Researcher: The target is a TonB-dependent receptor from Gilvibacter, with this sequence: MLSLFANPVFAQARTVSGVVSSTDGPLEGATVILKGSLDYVITDEDGKFEFPRELNKDDVLLITALGLEDAEVVIEADTNFISPILADDPVVIIAALRTEPSKKSQQPEQQ

The starting minibinder is: MRRRSRRRLRELIRRALEIARELLRRGNDEAVEAFLDFFLSESDDEDEGEAFYQAFRKIVKLLKAAR

Every structure and outcome here is a computer prediction, with nothing measured. How does a mutant carrying R2P and I13L fare?

Modeller: It ranks higher than the start and becomes the best design so far. The starting binder has no reliable placement on the target, while this one does. Its Pro2, in a loop, makes no consistent contact, and its Leu13, in helix 1, only grazes the target's Gly29 and Ile42. Leucine generally suits a helix better than isoleucine, which may help, but neither mutation can be credited alone.

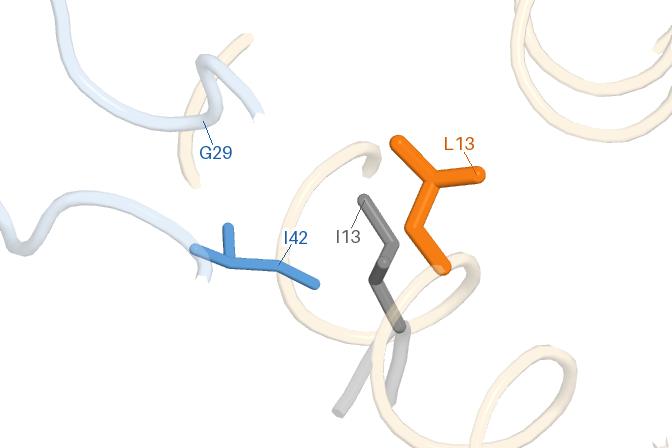
The binder's I13L beside target Gly29 and Ile42, with the old side chain gray, the new one orange and target residues blue. Each close-up shows one of several predicted models, with close polar atoms joined by dashes; a bond that most other predictions lack is treated as absent in the text.

Researcher: With those two carried forward, what does L17A do?

Modeller: That mutant ranks far lower. Leu17, in the binder's helix 1, rests against the target's Tyr40, and with alanine there is no dependable pose. A lone methyl group probably cannot cover the aromatic ring as leucine does.

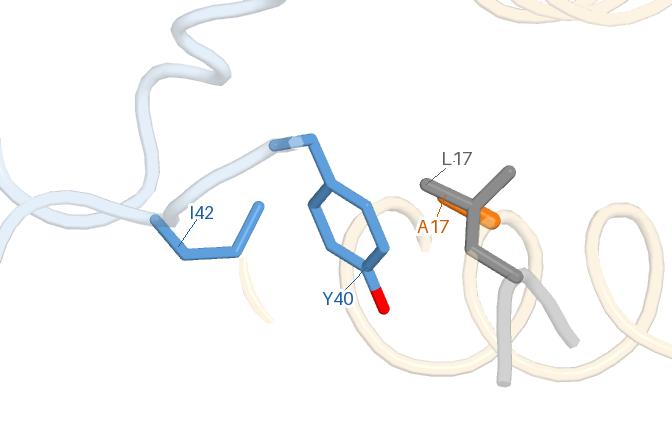
L17A on the binder, shown with target Tyr40 and Ile42.

Researcher: What about R21Y, one turn along that helix?

Modeller: It also ranks far lower than the best design so far. The binder's Arg21 lies against target Leu38 and Tyr40, but with tyrosine the binder's position becomes uncertain. A rigid ring may fit poorly where arginine's flexible chain can bend around its neighbours.

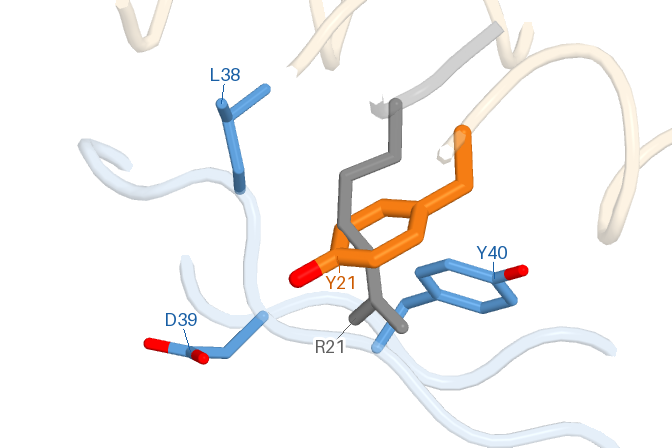
The R21Y site with the target's Leu38, Asp39 and Tyr40.

Researcher: And R25W?

Modeller: Tryptophan there ranks lower. Arg25, further along the binder's helix 1, just brushes target Leu38, and Trp25 does no more. The swap seems to give up a charged, soluble side chain for a large ring that finds no extra packing.

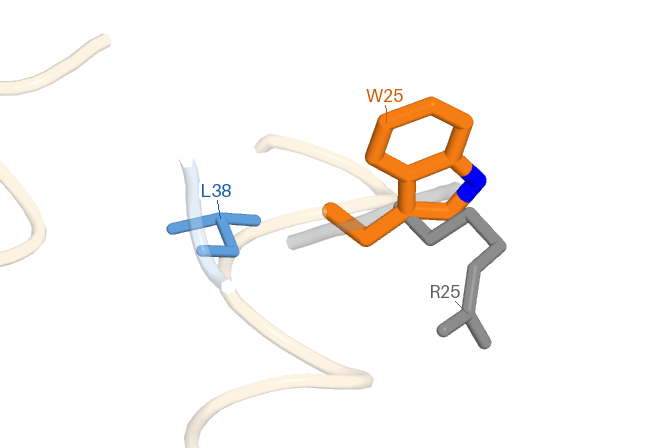
R25W on the binder, next to target Leu38.

Researcher: How do R7A and L24F do together?

Modeller: The pair ranks far lower. In the binder's helix 1, Arg7 lightly touches target Glu28 and Leu24 sits against target Leu38, whereas the mutant cannot be placed with confidence. Phenylalanine might crowd Leu38, or the lost positive charge near Glu28 might matter. This mutant cannot separate the two.

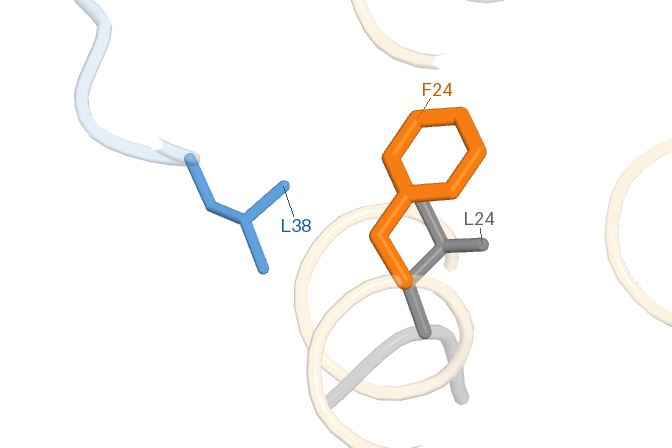
The binder's L24F mutation and the target's Leu38.

Researcher: What happens with R6Q plus R25T?

Modeller: This combination ranks lower. The binder's Arg6 skims target Leu27 and Glu28, while Gln6 reaches only Glu28. At the other end of helix 1, Thr25 keeps the faint contact that Arg25 has with target Leu38. Removing two arginines may reduce attraction to this acidic target, though either mutation could be responsible.

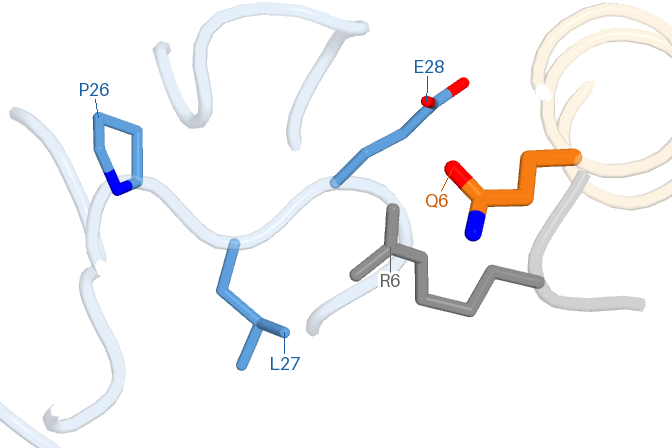
R6Q on the binder, with target Pro26, Leu27 and Glu28.

Researcher: Over in helix 3, how does L63I compare?

Modeller: It ranks lower than the best design so far. The binder's Leu63 nestles against target Ile33 and Leu38, and with isoleucine no clear binding mode emerges. Both side chains are hydrophobic and equal in size, so shape is the likely issue: isoleucine branches right beside the backbone.

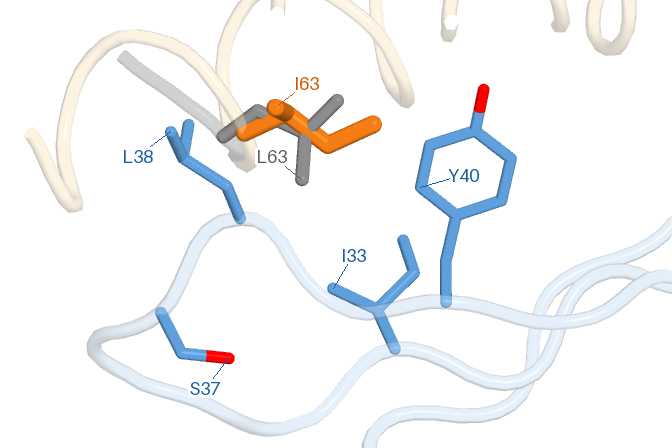
The L63I site among target Ile33, Ser37, Leu38 and Tyr40.

Researcher: Back in helix 1, what comes of R7Y?

Modeller: The mutant ranks lower. Arginine and tyrosine at this binder position both make only glancing contact with target Glu28. The contacts reveal little, though a positive side chain plausibly suits a nearby carboxylate better than a neutral ring does.

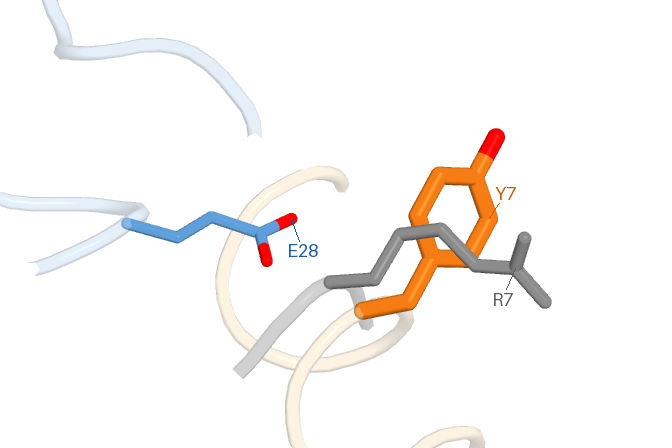
R7Y on the binder, alongside target Glu28.

Researcher: What is the effect of R21Q?

Modeller: Glutamine ranks higher, so R21Q joins R2P and I13L in the best design so far. Where the binder's Arg21 simply leans on target Leu38 and Tyr40, Gln21 hydrogen bonds to the backbone of Leu38 and still lies against Tyr40. Its shorter chain and amide tip appear well matched to that backbone. Elsewhere, the binder's Arg7 gains a salt bridge with target Glu28, and its Arg25 settles against Leu38 and forms a salt bridge with target Asp39.

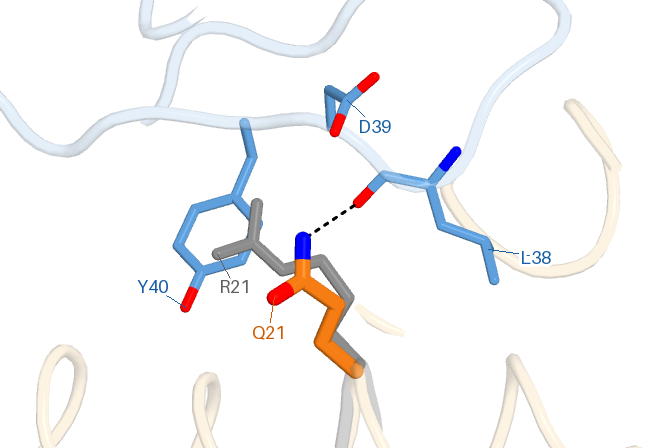
R21Q with target Leu38, Asp39 and Tyr40, the old binder superimposed on the new pose.

Researcher: With Gln21 in place, how does L17A turn out?

Modeller: It ranks far lower. The binder's Leu17 now has a backbone hydrogen bond to target Tyr40 as well as side-chain packing, and the alanine mutant has no trustworthy pose. Alanine offers the same backbone groups, which suggests that leucine's bulk holds this region in place.

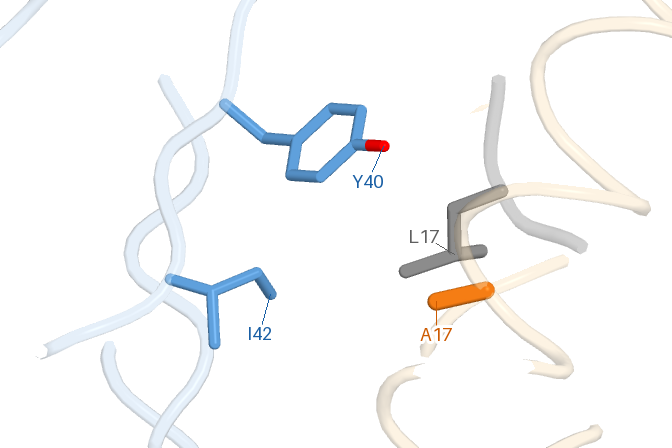
The binder's L17A site near target Tyr40 and Ile42.

Researcher: What about R67M, at the binder's C-terminus?

Modeller: Methionine ranks lower. This loop position meets target Leu38 with either side chain, but the distant salt bridge between binder Arg7 and target Glu28 disappears. The local contacts do not explain the drop; the lost positive charge or a small shift in pose might.

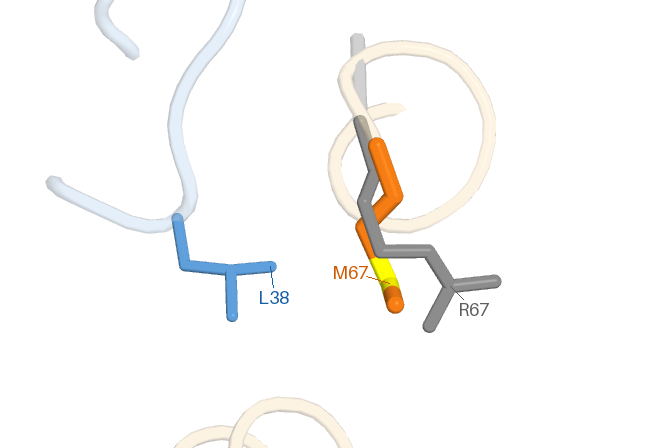
R67M on the binder, beside target Leu38.

Researcher: And if the mutation is Q21M?

Modeller: Then the design ranks far lower. The binder's Gln21 hydrogen bonds to the target's Leu38 backbone and contacts its Tyr40, while Met21 leaves the pose unresolved. Methionine is similar in size but lacks the amide. Taking arginine and tyrosine into account too, the position seems to need a side chain that is both flexible and polar.

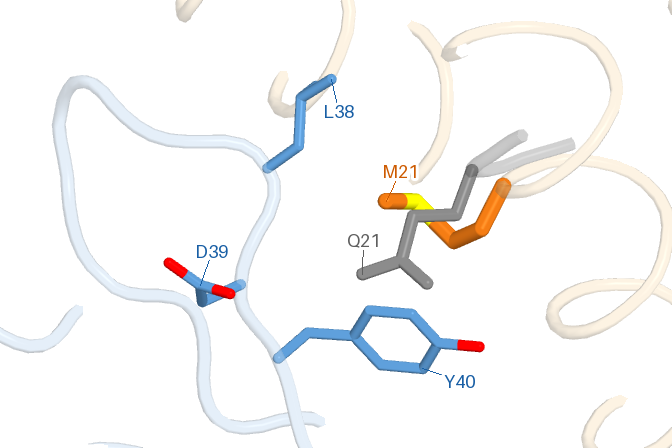
The Q21M site with target Leu38, Asp39 and Tyr40.

Researcher: Where does L24A land?

Modeller: Far lower in rank than the best design so far. Leu24 in the binder's helix 1 presses against target Leu38, and trimming it to alanine leaves no convincing placement. As this is a single mutation, it points to the leucine pairing as an important hydrophobic anchor.

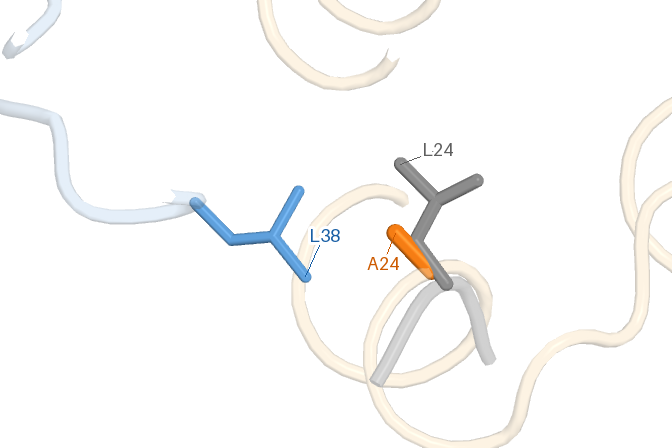
L24A next to target Leu38, with the mutant overlaid on the earlier design's pose.

Researcher: R14E reverses a charge in helix 1. What follows?

Modeller: It ranks higher and is carried forward into the best design so far. The binder's Arg14 only grazes target Tyr40 and Ile42, whereas Glu14 sits more closely against Ile42, presumably through its methylene groups. Glutamate may also ease repulsion within this arginine-rich helix. The gain comes even though binder Arg7 loses its salt bridge to target Glu28, and binder Arg25 loses both its packing with target Leu38 and its salt bridge to target Asp39. Those contacts therefore look dispensable here.

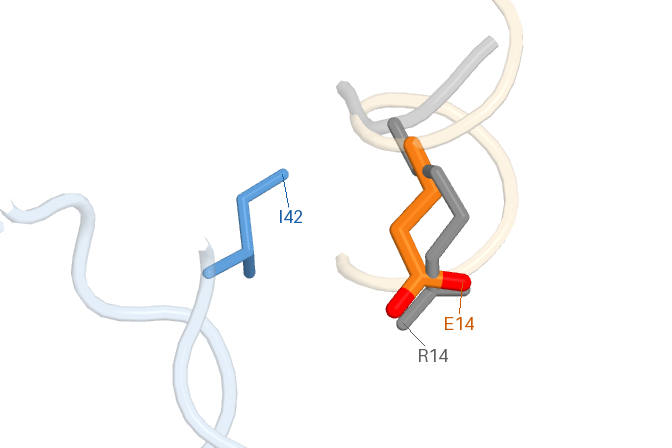
R14E on the binder, shown with target Ile42.

Researcher: How does R6P do on that background?

Modeller: Proline ranks lower. Like Arg6, the binder's Pro6 lies against target Glu28. Further along, binder Arg25 regains its packing with target Leu38, but binder Leu17 loses its backbone hydrogen bond to target Tyr40. Proline may disturb the start of helix 1, and like glutamine it removes a positive charge near Glu28.

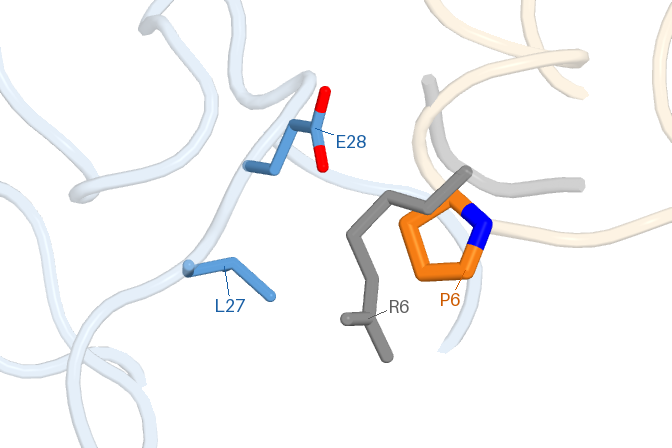
The binder's R6P site with target Leu27 and Glu28.

Researcher: What does L17A give now that Glu14 is present too?

Modeller: Once more it ranks far lower. This time the binder keeps a pose, and its Ala17 still contacts target Tyr40, but the backbone hydrogen bond to that residue is gone. New hydrogen bonds from binder Lys58 to the backbone of target Ala65 and Leu68 do not compensate. Across all three backgrounds, Tyr40 appears to need a larger hydrophobic partner than alanine.

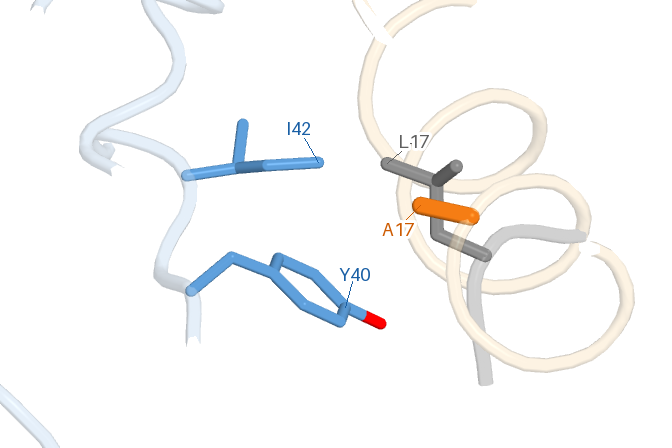
L17A on the binder, with the target's Tyr40 and Ile42 drawn.

Researcher: And A55N, in helix 3?

Modeller: Asparagine there ranks far lower. The binder's Ala55 scarcely reaches target Leu66, while Asn55 lies against it, and binder Arg10 and Leu13 gain packing with target Ile42. Added contact evidently does not guarantee a better design. One possible cost is that a polar amide gives up water to sit beside a leucine side chain that cannot hydrogen bond. Asparagine is also a poorer helix former than alanine.

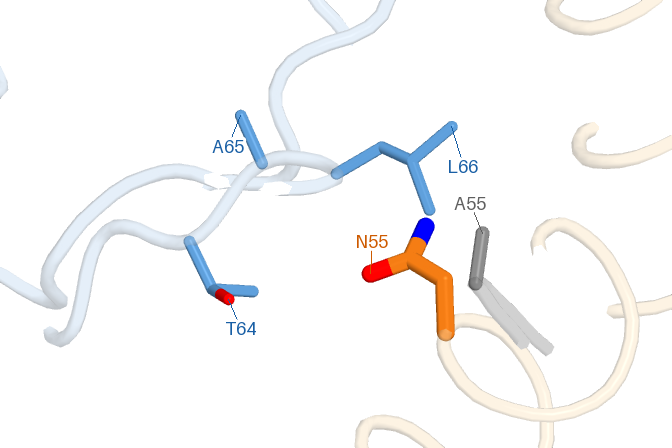
The A55N site beside target Thr64, Ala65 and Leu66.

Researcher: How does the binder's L62V compare?

Modeller: It ranks about the same, and the best design so far keeps leucine. Leu62 in the binder's helix 3 rests on target Ile33. Val62 retains that contact and adds one with the target's own Leu62, while binder Arg25 comes up against target Leu38. The site seems to accept either aliphatic side chain.

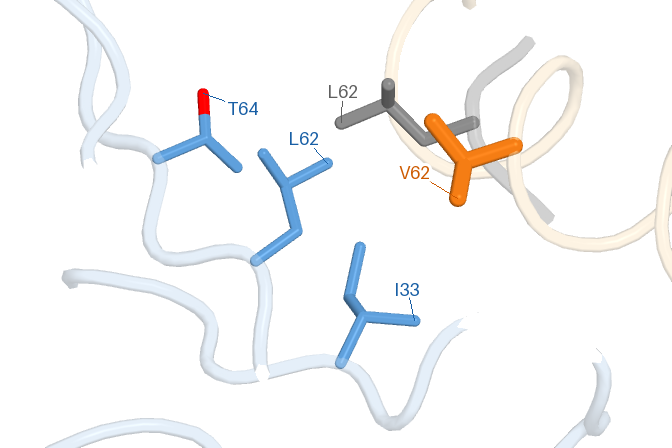
L62V on the binder, with the target's Ile33, Leu62 and Thr64.

Researcher: Which design is best overall?

Modeller: The one carrying R2P, I13L, R14E and R21Q. It ranks far higher than the start, and its interface is predicted with confidence. Its sequence is: MPRRSRRRLRELLERALEIAQELLRRGNDEAVEAFLDFFLSESDDEDEGEAFYQAFRKIVKLLKAAR

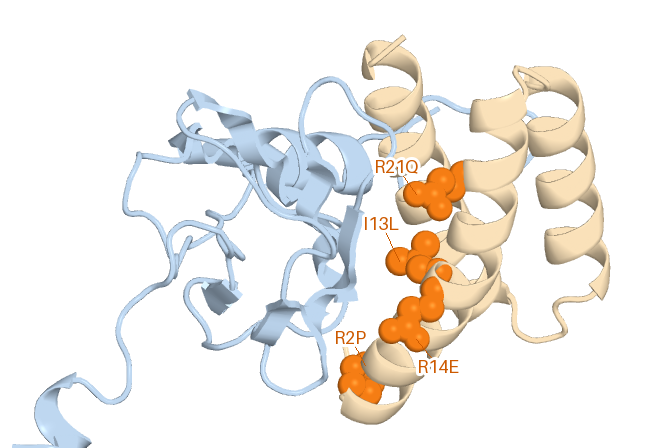
The whole final complex, with the target pale blue, the binder pale orange and the side chains that differ from the start as orange spheres.

Researcher: So what does this target want from a binder?

Modeller: The predictions favor two helices covering the target's hydrophobic Ile33, Leu38, Tyr40 and Ile42. On binder helix 1, that means leucine at 17 against Tyr40, leucine at 24 against Leu38, and glutamate over arginine at 14 beside Ile42. Position 21 does best with glutamine, whose amide can bond to the Leu38 backbone. Backbone hydrogen bonds also link binder Leu17 and Glu18 to Tyr40.

On binder helix 3, the predictions favor leucine at 63 against target Ile33 and Leu38, leucine or valine at 62, and alanine over asparagine at 55. The binder's Ile59 meets target Thr31, its Ala66 fits against target Gly36 and Ser37, and its Lys58 hydrogen bonds to target Thr64 and pairs with target Asp70, though no mutant tests those positions. Near target Glu28, positive side chains appear preferred: binder Arg6, Arg7 and Arg10 gather there, with Arg10 forming the salt bridge and also reaching target Gly29 and Asp44.

The predictions argue against shrinking the binder's Leu17 or Leu24, putting tyrosine or methionine at 21, or using isoleucine at 63. They also disfavor proline at 6, aromatic rings at 7 or 25, and methionine at 67, all places where arginine fares better.